Q: The target is a bacterial HEPN domain-containing protein: MNDPQTEFARQWIKKAENDVITARQTLALEDGPTDTPCFHAQQAVEKSLKALLTVNSIVFPYTHDVIALLDMSIDLMAELACFREVCAELSAYGVDVRYPGDFVDPPREDAHSALKVAENITSLIKNKVDRLLANESGGSCKQ

The starting minibinder is: MDPEIEEIIEENSSPEEQEAKREEFSSPEFQAFWADIKAMGLTKVQRQQAVALIELAGPGPENYERVKEFIRQLAAR

A model of the two together, with the target as the first chain:
Amino acid sequence: MNDPQTEFARQWIKKAENDVITARQTLALEDGPTDTPCFHAQQAVEKSLKALLTVNSIVFPYTHDVIALLDMSIDLMAELACFREVCAELSAYGVDVRYPGDFVDPPREDAHSALKVAENITSLIKNKVDRLLANESGGSCKQ
Amino acid sequence: MDPEIEEIIEENSSPEEQEAKREEFSSPEFQAFWADIKAMGLTKVQRQQAVALIELAGPGPENYERVKEFIRQLAAR
Repeated sequence: MNDPQTEFARQWIKKAENDVITARQTLALEDGPTDTPCFHAQQAVEKSLKALLTVNSIVFPYTHDVIALLDMSIDLMAELACFREVCAELSAYGVDVRYPGDFVDPPREDAHSALKVAENITSLIKNKVDRLLANESGGSCKQ
Repeated sequence: MDPEIEEIIEENSSPEEQEAKREEFSSPEFQAFWADIKAMGLTKVQRQQAVALIELAGPGPENYERVKEFIRQLAAR
């Protein structure tokens, strides 16, 4: 029984969903910031990928590198391969927003695109994780 | 502070984040947790995952024990 593994994978997903909510609500403010929603979009993808790796018992380094996590995840979930280019764009948002003077606020259109990517990836990964956990529950439900 | 924790902080944090992480990882509770993790005969990446899981779950004795339980399962194979 991998109860801690299941709990951590669900916590990663919950945190990723919270990041999507934060990005969506911040971006809904017509004159609101665009850098913060992009940061949370990157965080949602990072956490979703960590959930997928966690539920599959794949060890991953302490990193914010979305591309490294994605490349590890494609073997587990091939449909993620089509997101590589957009995830490369997202990578800048997780790092650059933290360094004053090195980051230009994204155009609002780009923030909407980042949110869409985060929503899509988080939803795909959550569905995969839910299916994997449902299969384990079926195998473990005897007690 | 353990050099391995310093490396994690320096390689994965902006200068502003580094100060906050140093404060968090200097607590006696985290130091006791880290000593236990290091005693488990883990790979470097497995120890890094333990740190990531504490950041996910948050500090606290229940969370430290839950992460150690998971990491022991990895070591036991």

Where do they meet?

A: The binder's fourth helix lies across target Phe8, Trp12 and the loop from Val59 to Tyr62. Its fifth helix meets target Pro4 through Phe8, while its N-terminal portion reaches target Tyr62, His64, Arg98 and Tyr99. These structures, and whether each mutation helps, harms or preserves binding, are computed rather than measured.

Q: Call the best design so far the parent. Does A52R hurt its binding?

A: Yes, it is predicted to hurt. Binder Ala52 rests against target Tyr62. Arginine also reaches target Trp12, Phe60 and Lys50, but binder Val45 and Gln48 lose touch with target Pro61. Crowding and repulsion from the positive lysine probably outweigh the added contact.

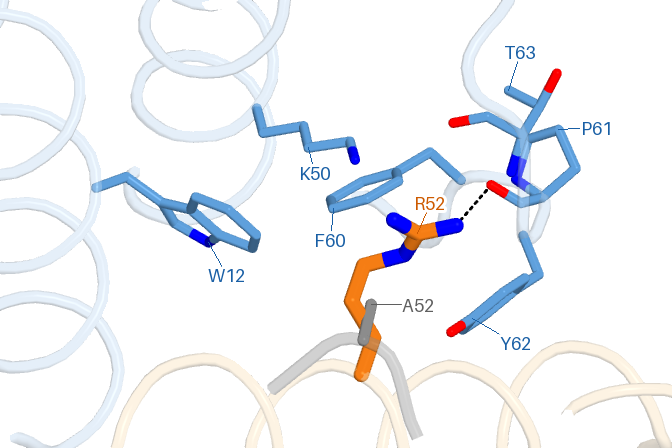
A52R, with the old side chain gray, the new one orange, and target residues including Trp12, Lys50 and Tyr62 blue. The close-ups each come from a single predicted structure, whose polar contacts are dashed; the description keeps to bonds found in a majority of the models.

Q: What does E69W do to the strength of the complex?

A: It weakens the modelled complex. Tryptophan touches target Pro4 just as glutamate does, while binder Phe70 loses that proline. The large ring may displace its neighbour without finding a new partner.

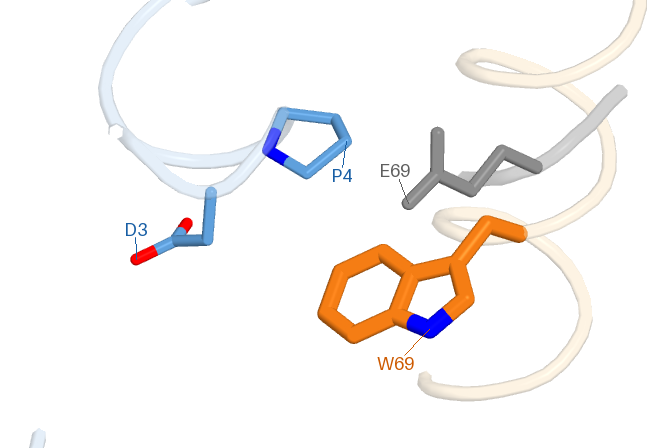
E69W beside target Asp3 and Pro4.

Q: Would the V45I mutant be a stronger or a weaker candidate?

A: Neither; it is predicted to be equivalent. Isoleucine keeps target Val59 and Phe60 but gives up Pro61, while binder Leu74 gains contact with target Val59. It looks like an even trade, and the parent stays.

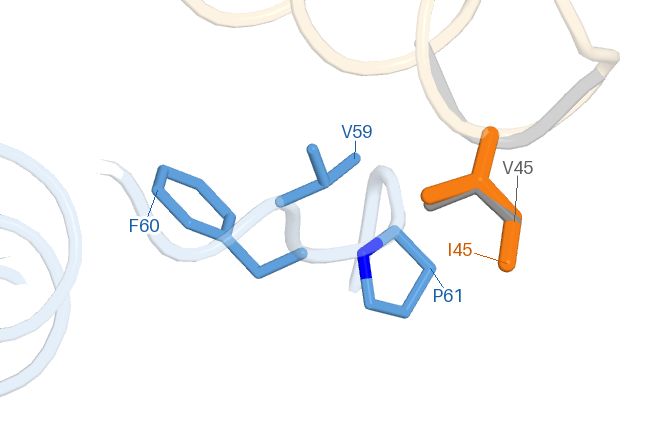
V45I with target Val59, Phe60 and Pro61.

Q: Does F70Y give better affinity than the parent has?

A: Yes, better predicted affinity, and this mutant becomes the parent. Either ring, on the binder's fifth helix, lies against target Pro4, Gln5 and Phe8. Tyrosine adds a hydroxyl capable of hydrogen bonding, but the unchanged contacts don't explain the gain.

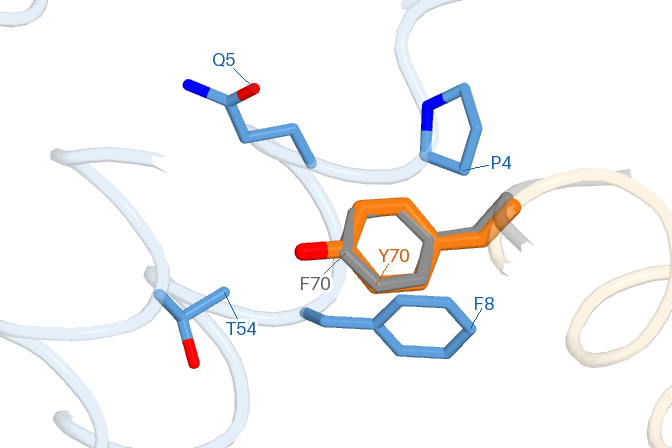
F70Y with target Pro4, Gln5, Phe8 and Thr54.

Q: Do N12T, V51M and Y70T together hurt binding?

A: Yes, predicted binding falls sharply. Binder Thr12 lacks asparagine's hydrogen bonds to target Tyr62 and His64, Met51 loses valine's contact with that tyrosine, and Thr70 no longer reaches target Pro4. Binder Lys21 also loses its hydrogen bond to target Tyr62. The damage is widespread, so no single mutation can be blamed.

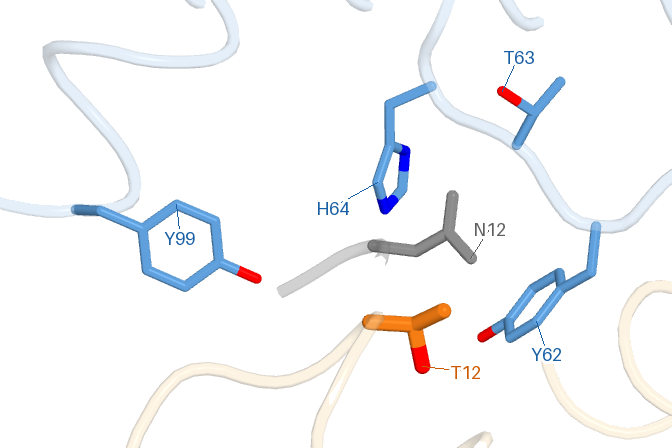
N12T with target Tyr62, Thr63, His64 and Tyr99.

Q: What does A57L do to the strength of the complex?

A: Nothing notable is predicted, so it isn't kept. Binder Ala57, on the fourth helix, only grazes target Phe8 and Gln11. Leucine settles against that phenylalanine, but shifting contacts around target Tyr62, His64 and Tyr99 may offset any benefit.

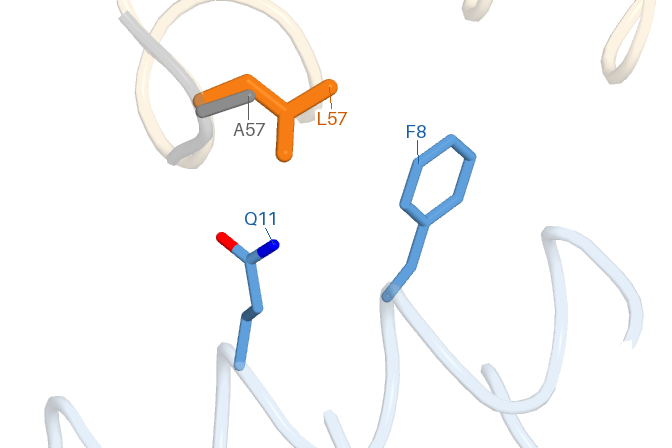
A57L beside target Phe8 and Gln11.

Q: Would L74M make a stronger or a weaker candidate?

A: Neither, by prediction, and the parent stands. Binder Leu74, on the fifth helix, touches target Ser57 and Val59; methionine keeps only the valine, which may be enough. The salt bridge from binder Glu17 to target Arg98 also disappears without evident cost.

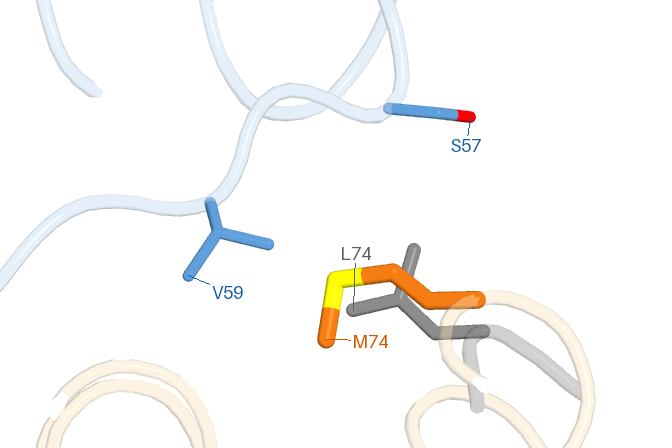
L74M with target Ser57 and Val59.

Q: Does L56Y improve on the parent's affinity?

A: No, predicted affinity is far poorer. Binder Leu56, on the fourth helix, nestles among target Phe8, Gln11 and Trp12. The mutant cannot be placed reliably on the target, so its contacts are unknown. A long, rigid ring with a polar tip may simply not fit there.

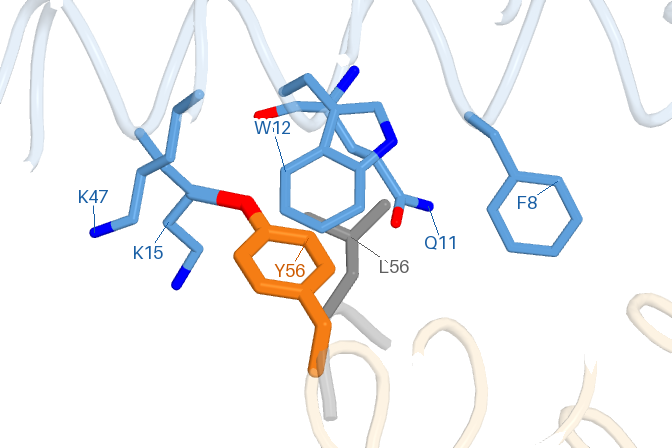
L56Y with target Phe8, Gln11, Trp12, Lys15 and Lys47.

Q: Does combining E17Y, E55F and Q73M hurt binding?

A: Yes, it is expected to. Binder Tyr17 forfeits the salt bridge to target Arg98, and Phe55 merely brushes target Tyr62, where glutamate makes a hydrogen bond. Binder Met73 gains contact with target Gln5. The lost polar pairings plausibly outweigh that, though their effects can't be separated.

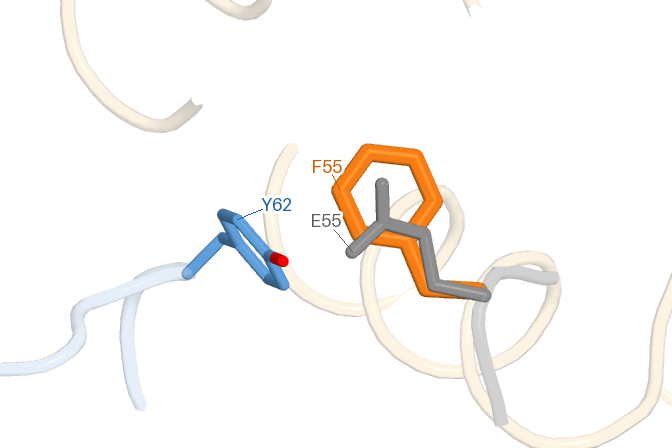
E55F beside target Tyr62.

Q: What do S14F, L56Y and A57W together do to the complex?

A: They greatly weaken it in the prediction, leaving no trustworthy bound arrangement. In the parent, binder Ser14 touches target Tyr99, while Leu56 and Ala57 face target Phe8 and Gln11. L56Y is very damaging alone, so this says little about the other two mutations.

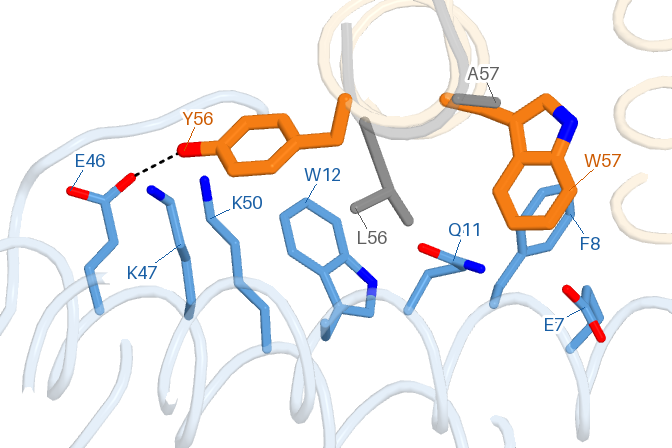
L56Y and A57W with target residues including Phe8, Gln11 and Trp12.

Q: Would the R77H mutant be stronger or weaker?

A: Its computed binding is about the same, and it isn't carried forward. Arg77, at the binder's end, hydrogen bonds to target Gln5 and Ser57, whereas histidine finds no lasting partner. Bonds from a presumably mobile terminus may be worth little.

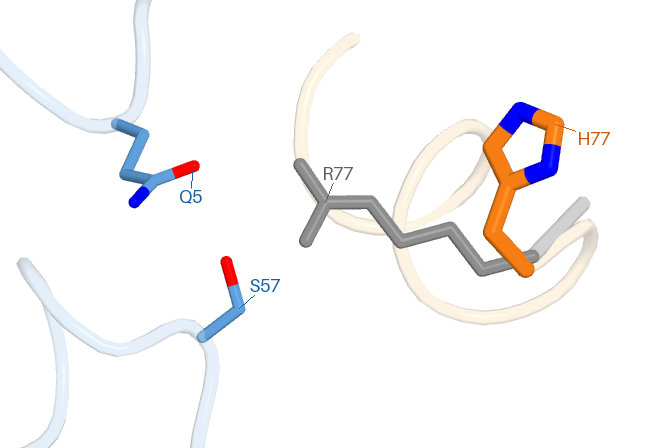
R77H with target Gln5 and Ser57.

Q: Does Y70W give better affinity than the parent has?

A: No, poorer predicted affinity. Tryptophan still meets target Pro4, Gln5 and Phe8, but binder Asn12 loses contacts with target Tyr62 and His64. The bulkier ring might shift the binder, although similar losses accompany A57L without harm.

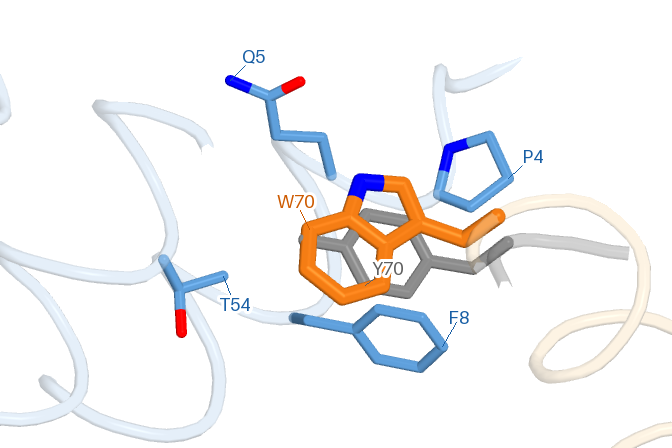
Y70W with target Pro4, Gln5, Phe8 and Thr54.

Q: Does L74F hurt binding?

A: No, modelled binding is essentially unchanged, and leucine stays. Phenylalanine covers the same target residues, Ser57 and Val59. Together with L74M, this suggests that the position accepts various sizeable hydrophobic side chains.

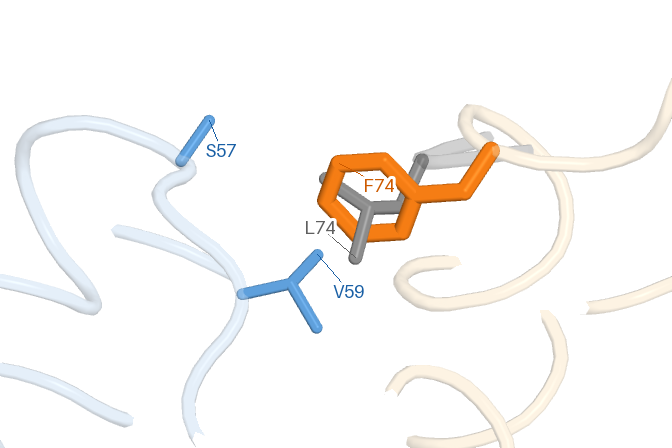
L74F beside target Ser57 and Val59.

Q: What does Q49M do to the strength of the complex?

A: It is predicted to strengthen it, and joins F70Y in the parent. Both side chains reach from the binder's fourth helix to target Val59 and Phe60. Methionine probably suits these nonpolar partners better than an amide, which is costly to pull from water. The gain comes even though binder Ala52 loses contact with target Tyr62.

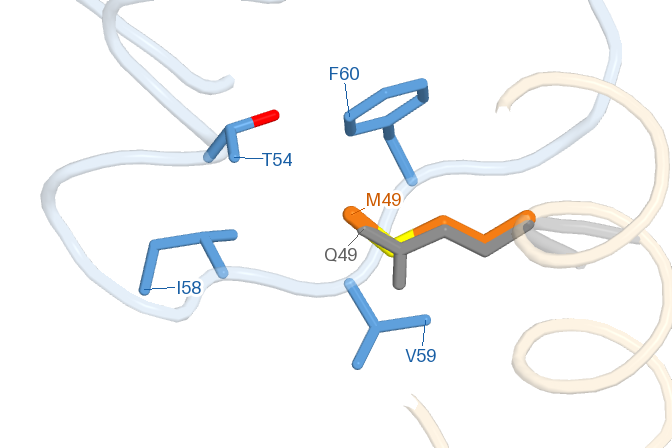
Q49M with target Thr54, Ile58, Val59 and Phe60.

Q: Would E55P make a stronger or a weaker candidate?

A: Far weaker, according to the prediction. Binder Glu55 lies against target Tyr62 and hydrogen bonds to it; proline does neither and only skims target Lys15. Lacking a backbone amide hydrogen, proline may also distort the fourth helix, which carries much of the interface.

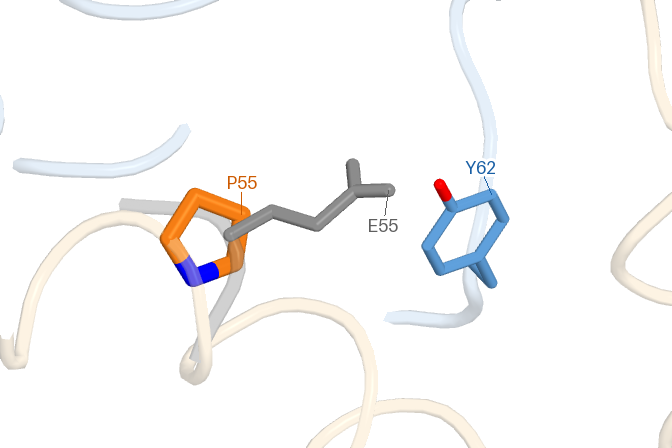
E55P beside target Tyr62.

Q: Do Q48E, Y64A and R77Q together give better affinity than the parent has?

A: Yes, better predicted affinity, and all three are kept. Binder Glu48 retains glutamine's contacts with target Pro61 and Tyr62, including the hydrogen bond to the tyrosine's backbone. Binder position 64, on the fifth helix, has no stable target contact before or after. Binder Gln77 bonds to the backbone of target Ser57, whereas arginine has no steady partner in this parent. Elsewhere, binder Tyr70 now touches target Thr54 and bonds to its backbone, and binder Arg66 meets target Phe8. The fifth helix may sit more snugly, but no one mutation can take the credit.

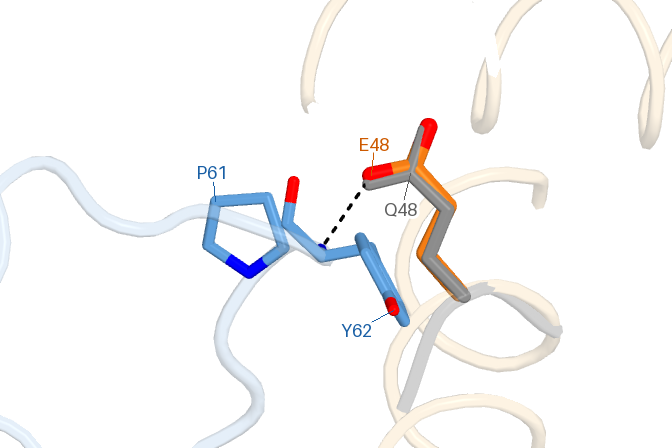
Q48E with target Pro61 and Tyr62.

Q: Which design is best overall?

A: The one carrying Q48E, Q49M, Y64A, F70Y and R77Q, predicted to bind far better than the start: MDPEIEEIIEENSSPEEQEAKREEFSSPEFQAFWADIKAMGLTKVQREMAVALIELAGPGPENAERVKEYIRQLAAQ

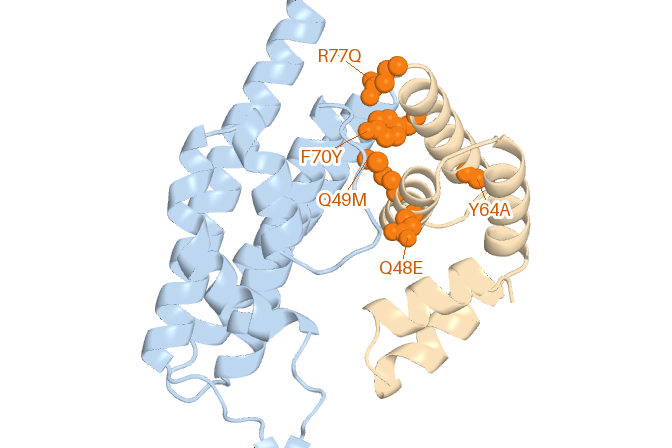
The final complex, with the target pale blue, the binder pale orange and side chains that differ from the start as orange spheres.

Q: What does this target want from a binder?

A: The predictions favor nonpolar contact at two patches. At target Phe8 and Trp12, that means binder Leu53 and Leu56, with tyrosine preferred to phenylalanine or tryptophan at nearby position 70. Around target Val59 and Phe60, it means methionine at binder position 49, valine or isoleucine at 45, and leucine, methionine or phenylalanine at 74.

They also favor keeping target Tyr62 surrounded, with a small binder Ala52 and hydrogen bonds from binder Asn12, Lys21, Glu48 and Glu55. Binder Glu48, Ala64 and Gln77 are supported only as a set, and contacts with target Arg98 and Tyr99 appear more dispensable.

In the binder, the predictions argue against arginine at 52, tyrosine at 56, tryptophan at 69 or 70, and proline at 55. Matching the local chemistry with a side chain of similar size fares better here than adding bulk.